User: The target is an AraC-type arabinose-binding/dimerisation domain-containing protein from Streptosporangiaceae.

Target sequence: MTVVRAGSRWRDHRPAWSDLTAAGIFRMPAAGGHFDRHHHDCAEYWLIINGQATVWSGGHTYHVGPGDLLCTPTGDEHDILAVHSPLLGFFFEGPLPPGGRPGHLHTSPEQAAGHAVPLLPLPTDFTGSHHLA

Starting minibinder: RLTDEDIDIALRAFEDAAEDDYSDDEEEDENGRFAFQLNRLDDGSSVLRVTDMRSPAGDRYLFYFDANRRLVKIE

Computed backbone of the complex, before any changes:
Amino acid sequence: MTVVRAGSRWRDHRPAWSDLTAAGIFRMPAAGGHFDRHHHDCAEYWLIINGQATVWSGGHTYHVGPGDLLCTPTGDEHDILAVHSPLLGFFFEGPLPPGGRPGHLHTSPEQAAGHAVPLLPLPTDFTGSHHLA
Amino acid sequence: RLTDEDIDIALRAFEDAAEDDYSDDEEEDENGRFAFQLNRLDDGSSVLRVTDMRSPAGDRYLFYFDANRRLVKIE
């Protein structure tokens, strides 16, 4: 039985029995955030712990907030288009198949360079959760 | 602005990341000045994002590598 502490790198502390490719905390500040639209050779999940954002997954835009889980299948792109408050989340990635490549994968150098993530007002039609239950 | 020493640090970080298949996590150099993230393209080329953690503006530099792991430009 193993506890991986917050802030620890998954690759250094991964339990030998786990088949998760990666897991960890991610943050996006209100100002100066930067992100790269990408895909993986495995599924990836974003659990929002605090904050609200507008995100992209598999060709669709979603509003996400605390307690929401964004589920992105292998090969689909995902992105953070805007934050509406400082964002804190936990990501984890499913098993990497044989020949699968780890990390962020991009179809163009422009995607790989990344983009600024603006702070925008919370949309009046926001559909994401507002609080952890 | 990067010095020649800073560029050498980034090139070593690239070689480590390319061999160890870094995941989504940023990696810092030993002095905590730079954060590195290797962003791969489907054709085998890559972009190393280098963030100056001590810069008030949060300066970022992009190191472009071809599919043979050769540095082709810095932005």
């Amino acid at each position: 039985m193993t506890v991986v502490r917050a802030g620890s790198r998954w690759r250094d502390h991964r339990p030998a029995w786990s088949d998760l490719t990666a897991a960890g905390i991610f943050r996006m500040p209100a100002a100066g955030g930067h992100f790269d639209r990408h895909h993986h050779d495995c599924a990836e999940y974003w659990l929002i712990i605090n904050g609200q954002a507008t995100v992209w997954s598999g060709g669709h835009t979603y509003h996400v907030g605390p307690g929401d889980l964004l589920c992105t299948p292998t090969g689909d792109e995902h992105d953070i288009l805007a934050v509406h408050s400082p964002l804190l989340g936990f990501f984890f990635e499913g098993p990497l198949p044989p020949g699968g490549r780890p990390g962020h994968l991009h179809t163009s150098p422009e995607q790989a360079a990344g983009h600024a993530v603006p702070l925008l007002p919370l949309p009046t039609d926001f559909t994401g959760s507002h609080h952890l239950a | 602005r990067l010095t020649d020493e800073d560029i050498d640090i980034a090139l070593r970080a690239f070689e480590d990341a390319a061999e160890d298949d870094y995941s989504d996590d940023e990696e810092e150099d030993e002095n905590g000045r730079f954060a590195f993230q290797l962003n791969r393209l489907d054709d085998g080329s890559s972009v190393l994002r280098v963030t100056d953690m001590r810069s008030p503006a949060g300066d970022r530099y992009l190191f472009y590598f071809d599919a043979n792991r050769r540095l082709v430009k810095i932005e």

Expert: Every structure and binding outcome here is computed from a predicted interface, not measured.

User: The binder's strand residue R60 hydrogen-bonds to the backbone of target G32 and rests against target H34. Is binding lost with R60H?

Expert: No, it's predicted to be preserved, and the baseline stays. Histidine keeps the H34 contact without the hydrogen bond, suggesting that bond matters little.

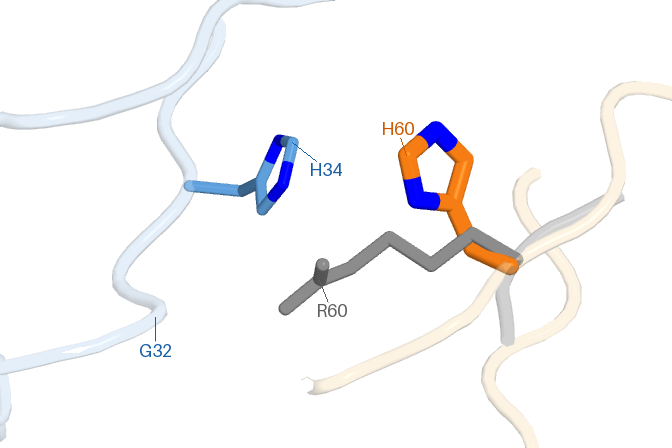
R60H near target G32 and H34, with the old side chain gray, the new one orange and target residues blue. Throughout, dashed lines are the polar contacts of just the one model drawn; the description keeps to bonds found in a majority of the models.

User: On the same strand, L62 packs against target A113. Does L62K weaken or strengthen binding?

Expert: It weakens predicted binding, and the mutant has no reliable placement. A charged lysine probably makes a poor partner for alanine's methyl group.

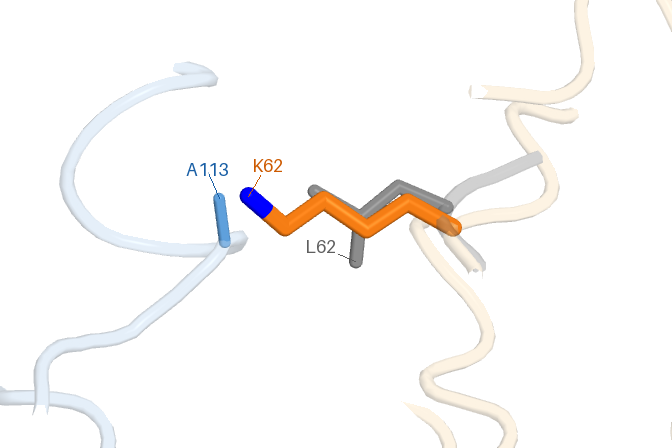
L62K beside target A113.

User: The binder's loop residue D24 touches target F91, close to the target's acidic E44 and E93. Is D24Q a gain or a loss?

Expert: Seemingly neither; the prediction is a wash. Glutamine lies against target H104 instead. Removing the negative charge is apparently not enough to help.

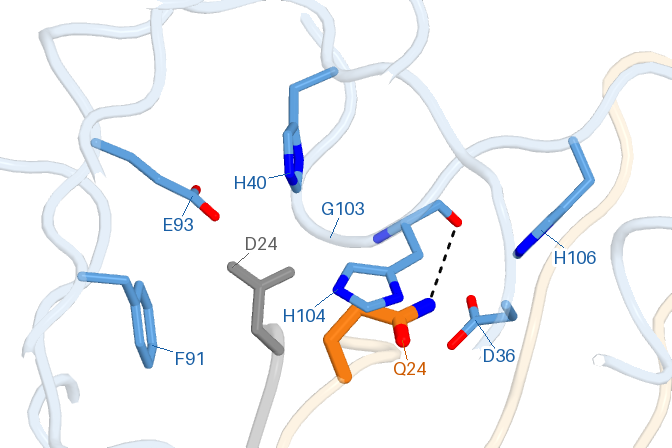
D24Q with target residues including F91, E93 and H104.

User: The binder's Y22, in that loop, leans on target R11, while its strand residue Y64 grazes target P109 and A113. With Y22F+Y64R, does it hold on any differently?

Expert: Yes, it's predicted to lose hold, with no dependable docking. Either the missing hydroxyl or the added charge near nonpolar target residues could be responsible.

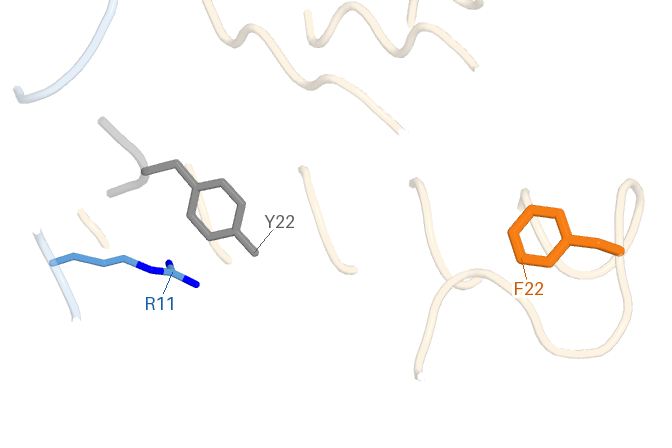
Y22F near target R11, with the mutant overlaid on the earlier pose.

User: Back at D24, by the target's F91 and acidic pair, does D24G make the binder stick better?

Expert: Yes, predicted binding improves greatly, and this becomes the baseline. Glycine only brushes target H104, but binder S23 now nestles against H104 and hydrogen-bonds to its backbone, while binder Y22 reaches target P102. Some hydrogen bonds elsewhere disappear. Since glutamine didn't help, glycine's small size or backbone freedom probably lets the loop settle.

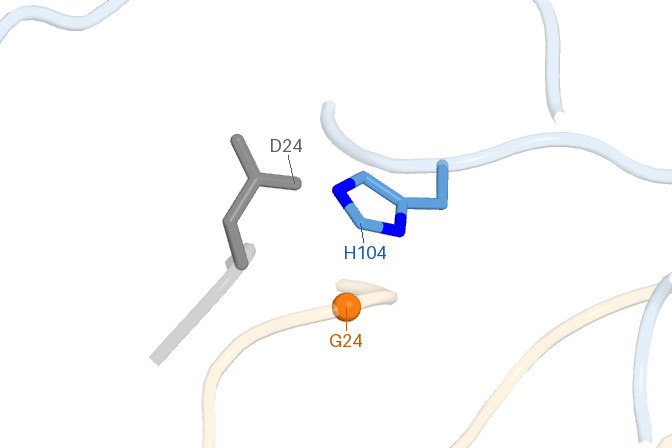
D24G near target H104, with the old binder overlaid on the new pose.

User: The binder's loop residue E27 forms salt bridges with target R9 and R11, and Y64 still skims target P109 and A113. Is binding lost with E27R+Y64M?

Expert: Yes, predicted binding declines. R27 brings positive charge next to those arginines, and M64 finds no lasting contact. Repulsion is plausible, though the swaps' effects can't be separated.

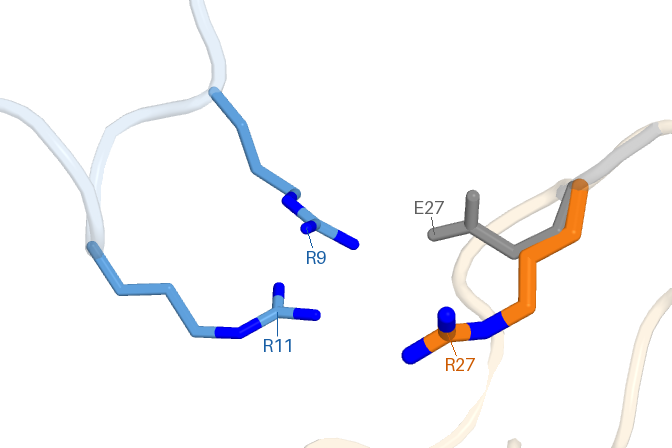
E27R beside target R9 and R11.

User: In another binder loop, D42 forms a salt bridge with target R101, a hydrogen bond with H39 and a backbone pairing with H106. Does D42R weaken or strengthen binding?

Expert: It weakens it in the prediction. Those interactions vanish, and the new arginine sits near target R101, likely turning attraction into repulsion.

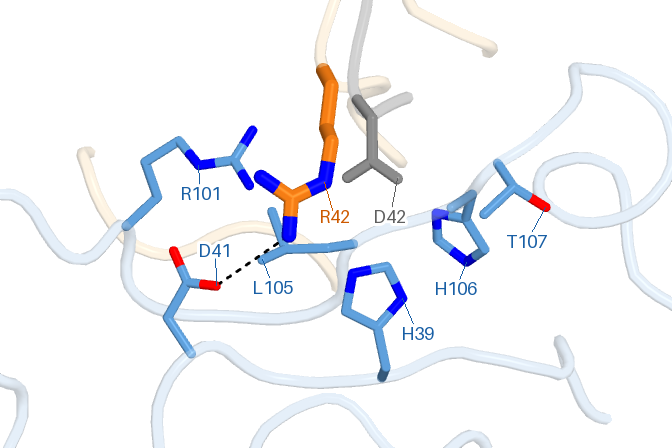
D42R among target residues including H39, R101 and H106.

User: Binder E27 pairs with the target's R9 and R11, and L62 meets its A113. Is E27F+L62Y a gain or a loss?

Expert: Seemingly a loss, going by the prediction. F27 has no stable partner, while Y62 keeps A113 and hydrogen-bonds to target H34. Losing the salt bridges may be the cost, but neither swap is isolated.

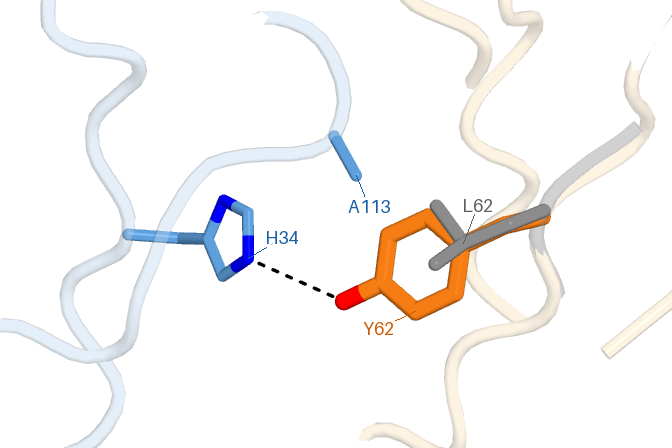
L62Y with target H34 and A113.

User: Binder G24 lightly touches target H104, and D42 engages target H39, R101 and H106. Does the G24D+D42A mutant hold on any differently?

Expert: Yes, its predicted hold is far weaker, and no trustworthy pose emerges. It restores a side chain at 24 and removes R101's acidic partner, so either could contribute.

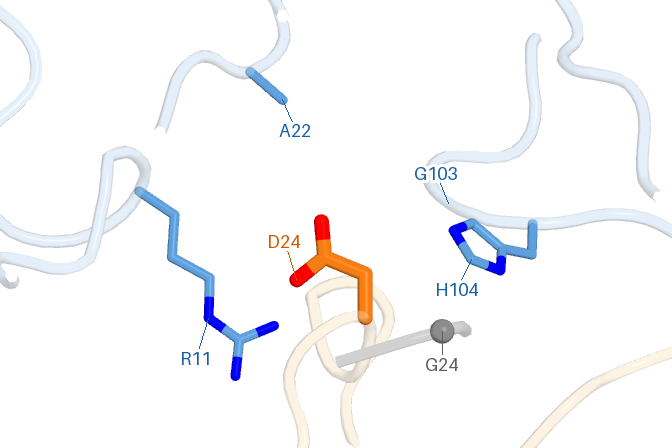
G24D near target G103 and H104, with the mutant overlaid on the earlier pose.

User: Neither E19, in the binder's first helix, nor A57, in a loop, keeps contact with the target. Does E19N+A57S make it stick better?

Expert: Yes, predicted binding improves, and both swaps join the baseline. Neither new residue makes steady contact, so the contacts don't explain the gain or show which swap matters.

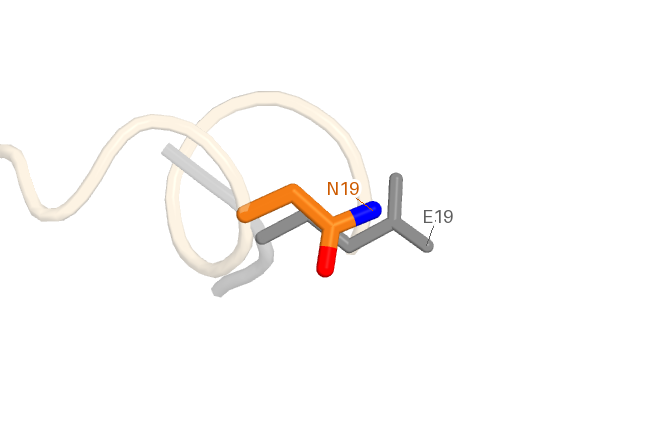
E19N, with no target residue close enough to draw.

User: Binder G24 still just brushes target H104. Is binding lost with G24D alone?

Expert: Yes, predicted binding declines sharply. Aspartate presses against target H40, G103 and H104, near the negative E44 and E93. Binder S23 loses its backbone pairing with H104, and binder D21 leaves target P102. This supports the idea that a side chain here displaces the loop, with repulsion perhaps adding to the cost.

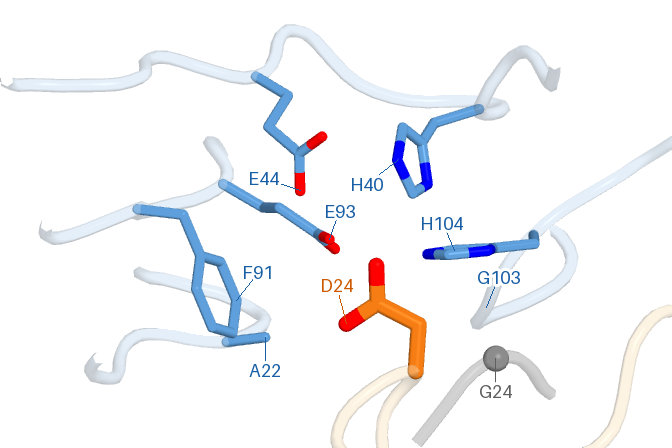
G24D among target residues including E44, E93 and H104.

User: The binder's strand residue V47 sits against target A112, and Y64 skirts target P109 and A113. Does V47L+Y64F weaken or strengthen binding?

Expert: It's predicted to weaken it. L47 reaches both alanines and F64 only grazes P109, while binder L62 loses A113. The larger leucine may crowd its neighbour, though the lost hydroxyl could also matter.

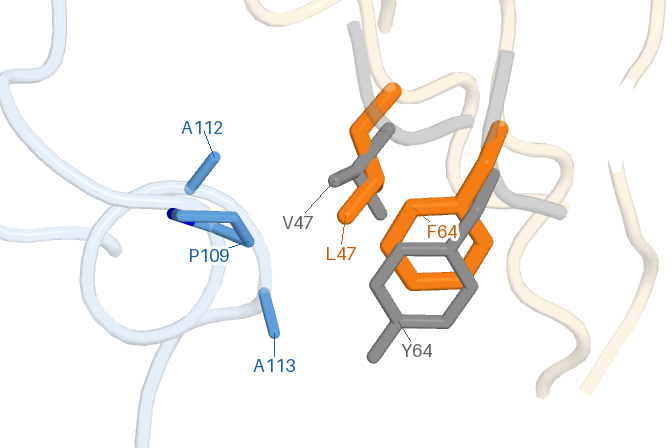
V47L+Y64F facing target P109, A112 and A113.

User: N39, on the binder's first strand, fits against target H106 and A112 and hydrogen-bonds to A112's backbone. Is N39R a gain or a loss?

Expert: Seemingly a large loss: the prediction can't settle on a binding pose. A long, charged arginine probably can't reproduce asparagine's close fit.

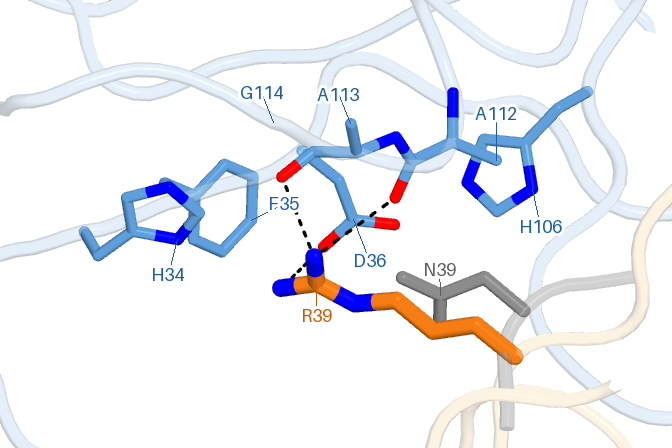
N39R with target residues including H106 and A112.

User: If N39L replaces that asparagine against target H106 and A112, does the binder hold on any differently?

Expert: Yes, it's predicted to hold far less well, again without a reliable pose. Leucine is similar in size but its side chain can't hydrogen-bond, suggesting that filling the space isn't sufficient.

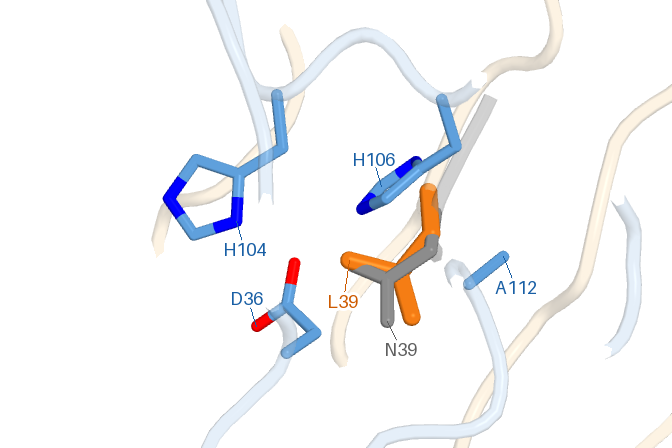
N39L near target D36, H104, H106 and A112.

User: Returning to binder D42 and its links to target H39, R101 and H106, does D42L make it stick better?

Expert: No, predicted binding gets worse. Leucine keeps the H106 backbone pairing and meets target L105, but gives up the salt bridge and the H39 bond. With arginine also unfavorable, the acidic group itself seems valuable.

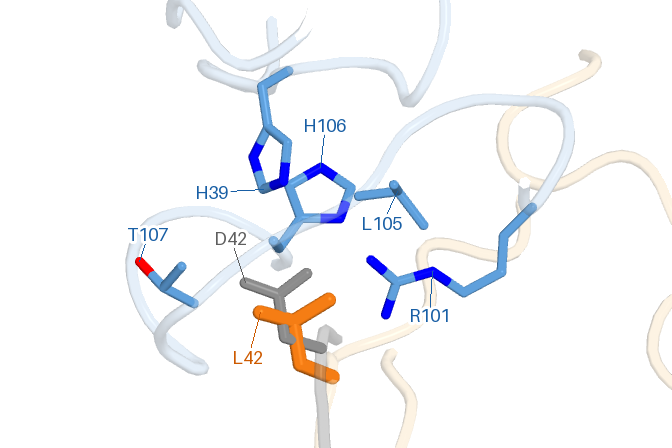
D42L among target residues including H39, R101 and L105.

User: Binder L62 still rests on target A113. Is binding lost with L62F?

Expert: No, it's a predicted gain, and the baseline takes this swap. Phenylalanine spans target H34 and A113, and binder V47 now reaches A113 too. A broad nonpolar ring likely covers this surface better than leucine or lysine. The tyrosine mutant also carried E27F, so it doesn't rule out rings here.

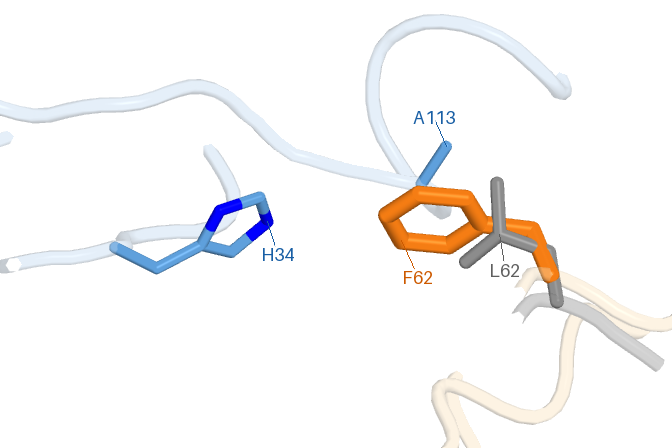
L62F with target H34 and A113.

User: Binder N39 retains its contact with target H106 and its bond to A112's backbone. Does N39Q weaken or strengthen binding?

Expert: It greatly weakens predicted binding, leaving the placement uncertain. Glutamine keeps the amide but adds a carbon. Taken with arginine and leucine, this suggests the site needs both asparagine's hydrogen bonding and its short reach.

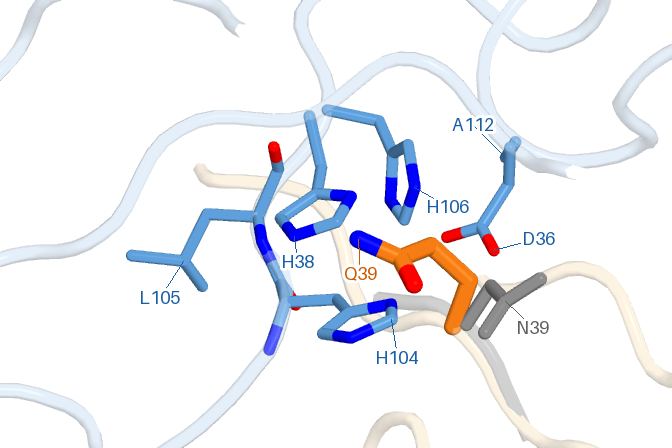
N39Q near target H106 and A112, with the mutant overlaid on the earlier pose.

User: Which design is best overall, and what does this target want?

Expert: The best carries E19N+D24G+A57S+L62F. It has a confidently modelled interface and is predicted to bind far better than the start.

Its sequence: RLTDEDIDIALRAFEDAANDDYSGDEEEDENGRFAFQLNRLDDGSSVLRVTDMRSPSGDRYFFYFDANRRLVKIE

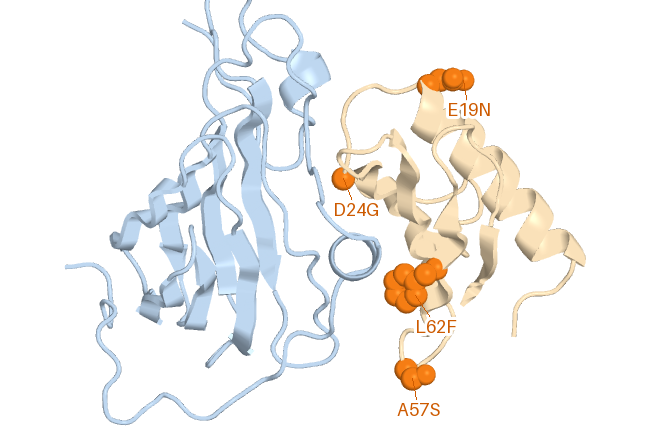
The final complex, with the target pale blue, the binder pale orange and changed side chains as orange spheres.

The predictions favor a binder that follows the target's loop from R101 to H106. Binder N39 supplies a short amide for target A112's backbone, R40 and D42 pair with H106's backbone, and D42 offers an acid to R101. Glycine at binder position 24 appears to let Y22 and S23 lie closely along target P102 to H104.

They also favor nonpolar cover for the target's P109, A112 and A113, supplied by binder L41, V47, Y64 and F62, whose ring extends to target H34. Acidic binder residues D20, D25 and E27 complement target R9 and R11, though E27 only changes alongside other swaps. Binder position 60 tolerates histidine, and the benefit of E19N+A57S remains unexplained.

The predictions argue against replacing binder N39, removing the acid at 42, restoring aspartate at 24 or putting lysine at 62. More tentatively, they disfavor positive charge at 27 and extra bulk at 47.